# Substitutions in a minibinder against a DUF2190 family protein

The target is a DUF2190 family protein from Selenomonas ruminantium, or possibly one domain of it.

Target sequence: MAKATFVQKGDNIDYTAAADIGYMDVVALTDRIGVALENIANGATGTVTLTGVFDFPAATGSGKALTVGEKVYWDATNSVITPTATDNIFAGYAVAAKTAAGTTARVRIG

Starting binder sequence (85 residues): SLKEAFRRLFRENGFSVSADAAFLRRQARGVSSEERVAALAEFLAENRDELRARLRESLGSTNDGEVTERYGRTVQALFRIVEAD

Structure prediction before any mutation:
Amino acid sequence: MAKATFVQKGDNIDYTAAADIGYMDVVALTDRIGVALENIANGATGTVTLTGVFDFPAATGSGKALTVGEKVYWDATNSVITPTATDNIFAGYAVAAKTAAGTTARVRIG
Amino acid sequence: SLKEAFRRLFRENGFSVSADAAFLRRQARGVSSEERVAALAEFLAENRDELRARLRESLGSTNDGEVTERYGRTVQALFRIVEAD
């Protein structure tokens, strides 16, 4: 039977940046997002968190309201959280309601 | 300067969020939240390797994953202190 070996809790990872990343920038990963906990220069390694609740810029307008527990996605093109899954990266779940006009979403990313 | 205060504090007392929160808050008085955050971010970027090495020594571990977990928690706590009024 295959078995796993514990390495770390997994809240935080080392991430090597391909462009300058600022403290609290969203970091797009293959199938999820993280948040940079420090400035990370292009080519440098820094700490990205994969867990926590954060406020993000959010899509506004018709269909963009959120309810508590709703899946949300990161629209890397517009740099906003959106309920729209298509062409966007899974981000997490809303932990507070947002009206359609609201510009900020409160999201647990892991 | 605020970065110099960070350097002195962390070199003399280790890399932790111990009872020095009051000192940090006092040094940040009259500086905007944005300036305080920027100064800490720059200090951490300039000293990351040294701070991680000190943290590894304090933990008594060669496990890079454990260092990464603790480093992340520590920097998050420090940013909360400097962001607060």

The site on the target comprises a loop and strand running from Phe6 to Asp14, a strand segment from Thr45 to Thr47, and loops bearing Tyr23 and Leu37 to Asn39. The binder meets it with helices 3 and 4 and the loop between them. All structures and binding effects described here are computed, not measured. Each design is compared with the parent sequence, the best one up to that point.

## A41S

A41S, in helix 3, is predicted to bind more tightly. Binder Ala41 only grazes target Tyr23 and Asn39, whereas serine rests against Asn39, and binder Glu83 gains packing with Tyr23. A small polar side chain may suit the neighbouring asparagine amide better than a methyl group does. The substitution is carried forward.

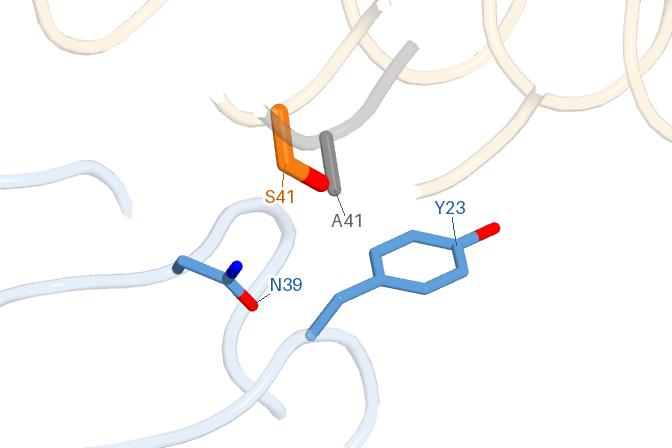
A41S beside target Tyr23 and Asn39, with the old side chain in gray, the new one in orange and target residues in blue. In every panel, a dashed line is a polar contact in that particular model; the text counts only contacts that most of the models share.

## E69H

With E69H, in helix 4, predicted affinity falls sharply. Binder Glu69 lies along the target loop from Gln8 to Asp11, hydrogen bonding to Gln8 and to the backbone of Gly10, Asp11 and Asn12. The histidine design yields no reliable model of the complex, so its contacts are unknown. A rigid ring may fit this loop poorly. Glu69 is retained.

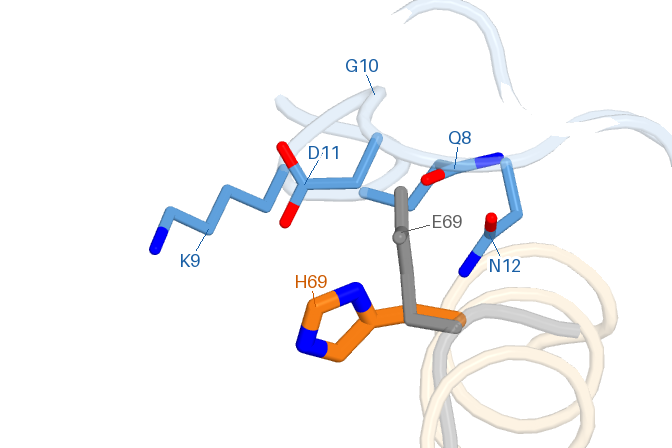
E69H with target Gln8, Lys9, Gly10, Asp11 and Asn12.

## E69F

E69F is expected to be a much weaker binder. Phenylalanine cannot form the side-chain hydrogen bonds of Glu69, and the binder again cannot be placed with confidence. Since a polar ring and a nonpolar ring fare alike, shape is a plausible common cause. The parent sequence is unchanged.

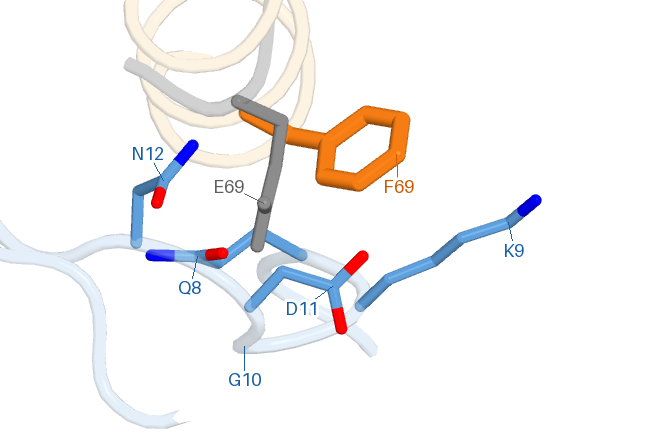
E69F with the target segment from Gln8 to Asn12.

## V75L+F79Y

The helix 4 pair V75L+F79Y is predicted to bind better. Binder Val75 contacts target Leu37, and the longer leucine reaches Glu38 as well. Binder Tyr79 lies against target Tyr23, as phenylalanine does, while binder Glu69 loses its packing with target Asp11. The added reach at position 75 may bury more surface, although this design alone cannot separate the two substitutions. Both enter the parent sequence.

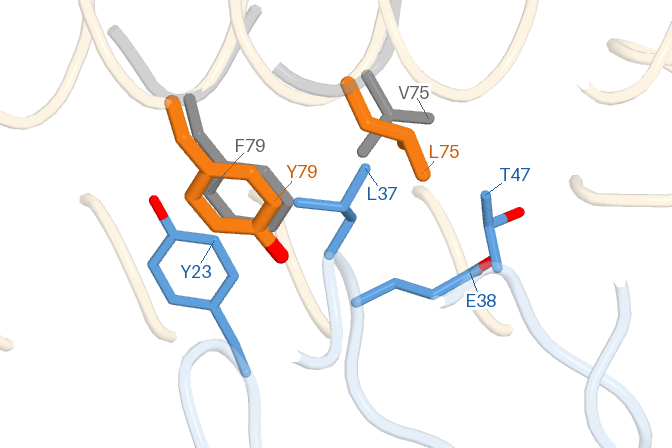
V75L+F79Y with target Tyr23, Leu37, Glu38 and Thr47.

## Y79F

The reversion Y79F is predicted to be neutral. Either ring packs against target Tyr23, and added packing elsewhere, of binder Arg48 with target Gly46 and binder Glu69 with target Asp11, brings no clear benefit. The hydroxyl therefore appears dispensable, which points to V75L as the main source of the preceding gain. Tyr79 stays.

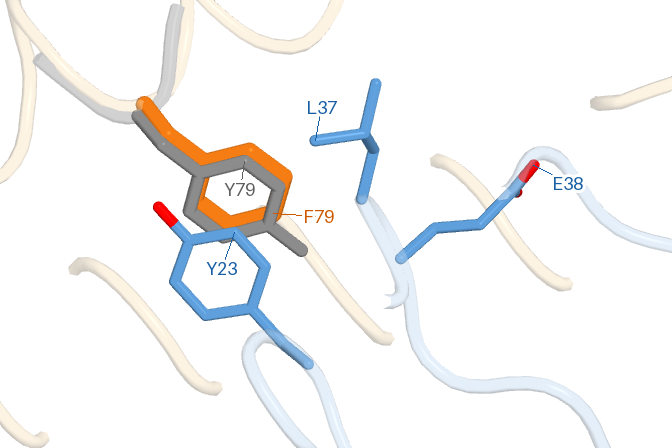
Y79F with target Tyr23, Leu37 and Glu38.

## G65Y

G65Y, early in helix 4, leaves predicted affinity about the same. Glycine scarcely reaches target Gln8, whereas tyrosine lies against Val7 and Gln8 and forms a hydrogen bond to Gln8 through its backbone. Binder Glu69 gains packing with target Asp11 but loses it with Gln8, along with a hydrogen bond to the Lys9 backbone. These changes may offset each other, and the substitution is not adopted.

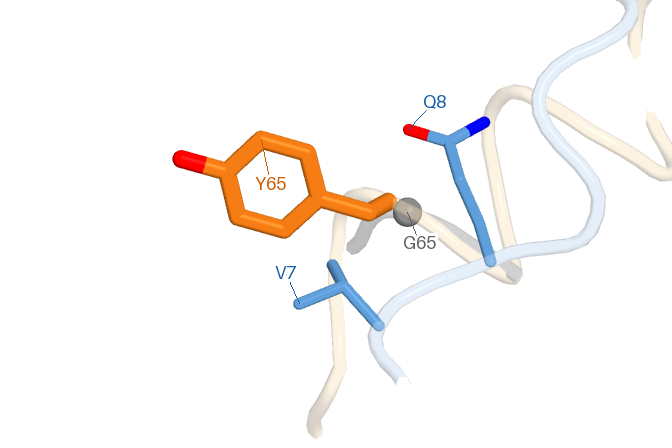
G65Y with target Val7 and Gln8.

## R48S+Y79E

R48S+Y79E is predicted to be strongly deleterious. In the parent sequence, Arg48 of helix 3 forms salt bridges with target Asp14 and Glu38 and a hydrogen bond to Thr47, while Tyr79 rests on target Tyr23. No dependable bound structure emerges for this design. Serine lacks the charge and length to bridge the acidic pair, and glutamate replaces an aromatic surface with a charge, so either could be responsible. Neither is kept.

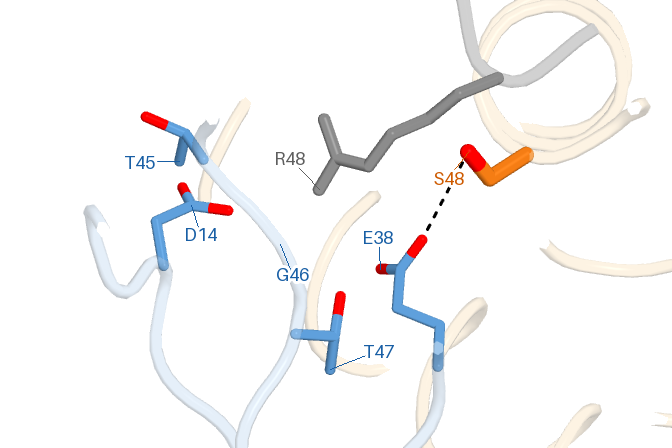
R48S with target Asp14, Glu38, Thr45, Gly46 and Thr47.

## R73K+Y79I

R73K+Y79I, both in helix 4, is predicted to bind more weakly. Binder residue 73 makes only marginal contact with target Asn12 as either arginine or lysine. Binder Ile79 keeps the contact with target Tyr23 and adds Met24 and Leu37, so touching more residues is not sufficient. A branched side chain may match Tyr23 less well than a flat ring, though an effect of R73K cannot be excluded. The parent sequence stands.

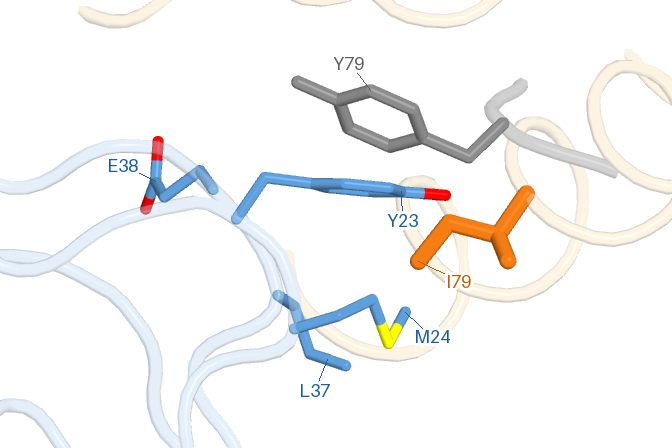
Y79I with target Tyr23, Met24, Leu37 and Glu38.

## V37A+N63S

Predicted binding is essentially unchanged by V37A+N63S. Shortening binder Val37 in helix 3 removes its packing with target Tyr23. In the binder loop, Ser63 only brushes target Val7, whose backbone is hydrogen bonded to Asn63 in the parent sequence. Binder Glu83 also loses its hydrogen bond to Tyr23, while binder Arg48 gains packing with target Gly46. The lost contacts appear to contribute little, and the pair is not carried forward.

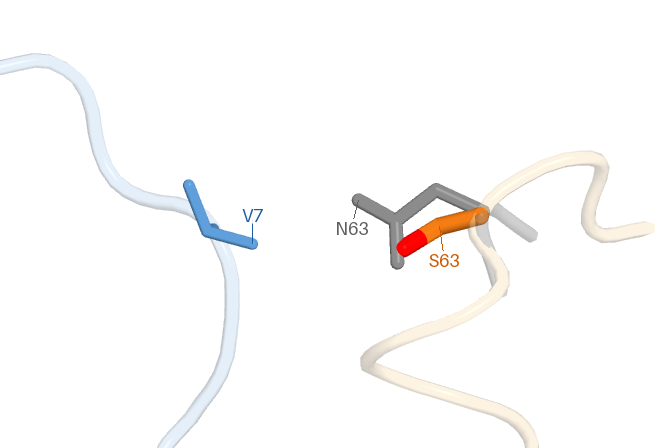
N63S with target Val7.

## E69N+L75Y

Predicted affinity falls steeply with E69N+L75Y. Binder Glu69 normally follows the target loop around Gly10, and binder Leu75 sits against target Leu37 and Glu38, but the new complex is too uncertain for contacts to be assigned. Asparagine may be a poor match for the loop, tyrosine may be too large for its site, or both. The pair is discarded.

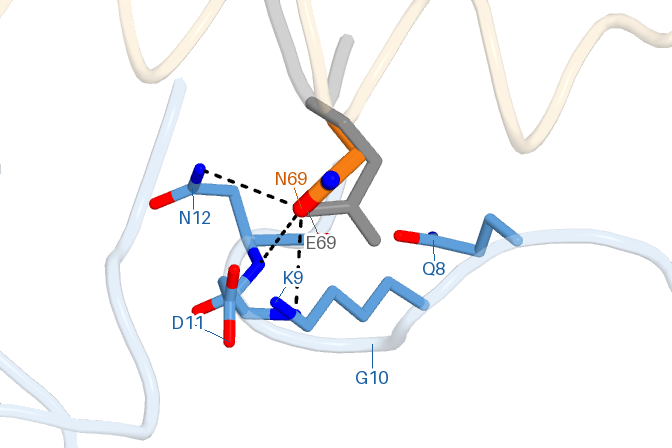
E69N with target residues Gln8 to Asn12.

## L75I

L75I is predicted to bind about as well as the parent sequence. Isoleucine contacts the same target residues as leucine, Leu37 and Glu38. This suggests that the size of the aliphatic side chain matters more here than where it branches. Leu75 remains.

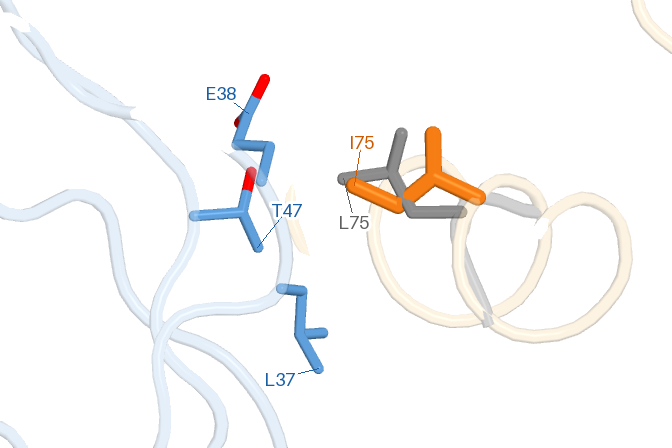
L75I with target Leu37, Glu38 and Thr47.

## Q76M

In helix 4, Q76M is predicted to be neutral. Glutamine and methionine both lie against target Leu37, and no other contact changes. Their similar length may be enough for this packing, with no evident advantage from greater hydrophobicity. Gln76 is retained.

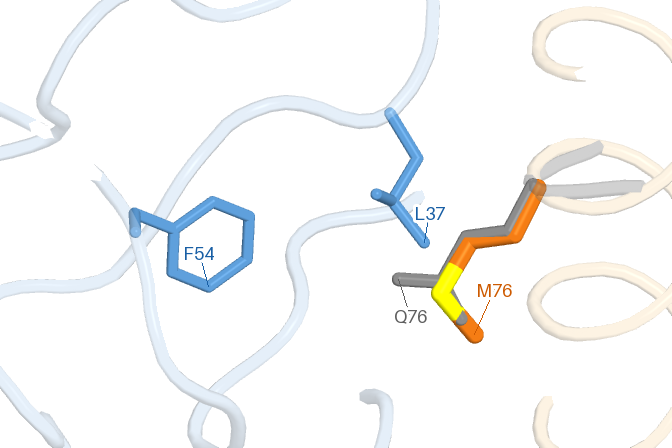
Q76M with target Leu37 and Phe54.

## E69L

E69L has little effect on predicted affinity. Leucine gives up the side-chain hydrogen bonds of glutamate but packs against target Gln8, Lys9 and Asp11, and its backbone still bonds to Asn12. Elsewhere, binder Arg73 approaches the similarly charged target Lys9, and binder Thr68 loses packing with Asn12.

Removing a negative charge near Asp11 may compensate for the lost bonds. The tolerance of leucine also suggests that histidine and phenylalanine suffer from their shape more than from the missing carboxylate. The parent sequence keeps Glu69.

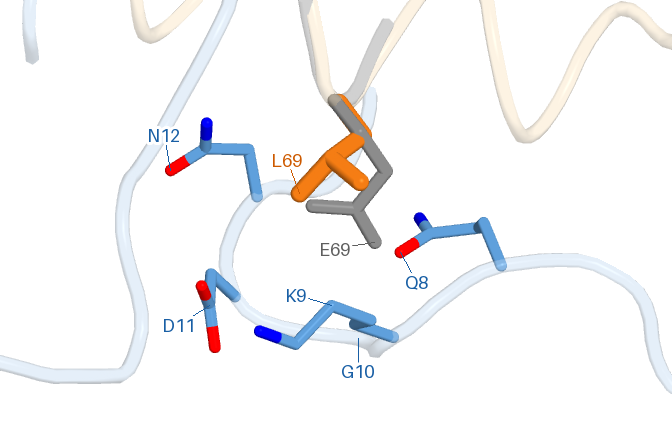
E69L with target Gln8, Lys9, Gly10, Asp11 and Asn12.

## Y79A

Y79A is predicted to bind far worse. Alanine still touches target Tyr23, and binder Ser41 even gains a hydrogen bond to target Asn39, so the pattern of contacts alone does not explain the loss. A methyl group probably covers much less of Tyr23 than either aromatic ring does. Tyr79 is kept.

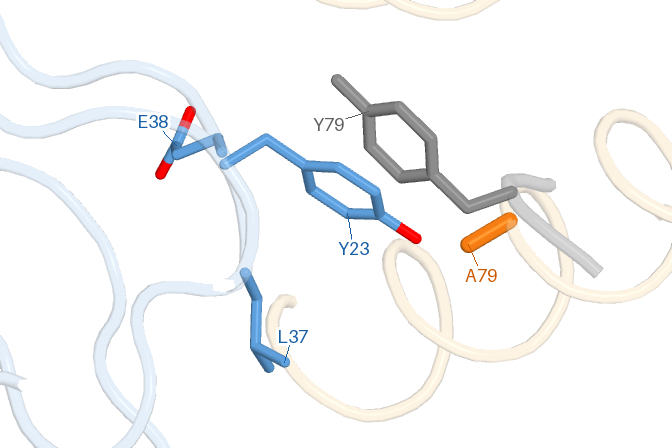
Y79A with target Tyr23, Leu37 and Glu38.

## Y71G

Y71G, in helix 4, is expected to be a weaker binder. Binder Tyr71, hydrogen bonded to target Glu38 in the starting design, only skims Glu38 and Thr47 in the parent sequence. Glycine makes no persistent contact, and binder Arg48 loses its hydrogen bond to Thr47. The ring may help position Arg48, or glycine may destabilize the helix. The substitution is dropped.

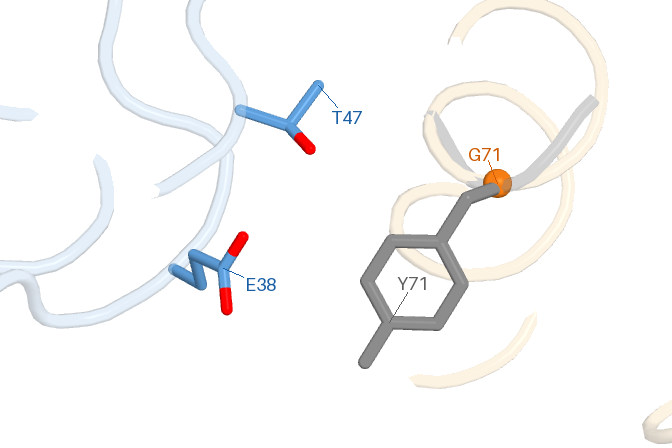
Y71G with target Glu38 and Thr47.

## S58E

Predicted affinity rises with S58E, in helix 3. Neither serine nor glutamate contacts the target consistently. Binder Arg48 and Glu69 gain packing with target Gly46 and Asp11, respectively, but the same gains occur in neutral designs, so the contacts do not account for the result. The greater helix propensity of glutamate is one possible cause. The substitution is carried forward.

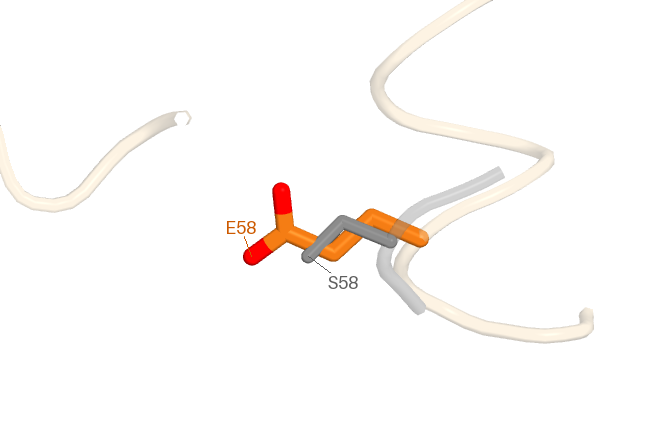
S58E, with no target residue near enough to be drawn.

## A41S+S58E+V75L+F79Y

The best design overall carries A41S+S58E+V75L+F79Y. It is predicted to bind much more tightly than the starting binder, and its interface is modelled with confidence.

Final sequence: SLKEAFRRLFRENGFSVSADAAFLRRQARGVSSEERVAALSEFLAENRDELRARLREELGSTNDGEVTERYGRTLQALYRIVEAD

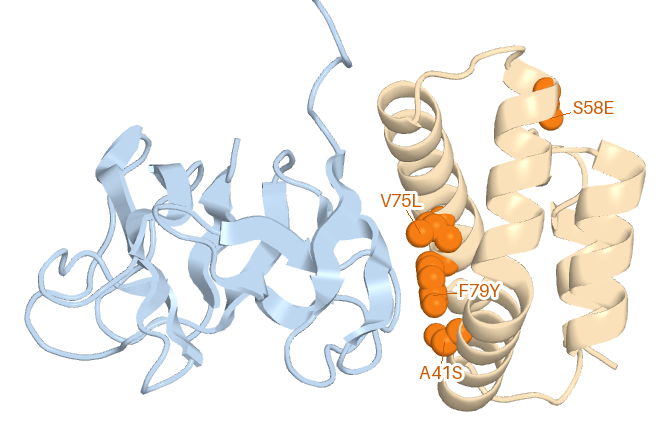
The final complex, with the target in pale blue, the binder in pale orange and side chains that differ from the start as orange spheres.

## What the predictions favor

The predictions favor an aromatic ring, tyrosine or phenylalanine, at binder position 79 against target Tyr23, and leucine or isoleucine at position 75 against target Leu37 and Glu38. Position 69 accepts glutamate or leucine along the target loop from Gln8 to Asp11. In the modelled interface, binder Arg48 pairs with target Asp14 and Glu38, and binder Arg52 and Thr68 also engage Asp14, although none of these binder residues is tested alone. Serine is preferred to alanine at position 41, and glutamate to serine at 58, while positions 37, 63, 65 and 76 tolerate the substitutions tried.

The predictions disfavor histidine or phenylalanine at binder position 69, alanine at 79 and glycine at 71. They also argue against R48S+Y79E, R73K+Y79I and E69N+L75Y, without identifying which member of each pair is responsible.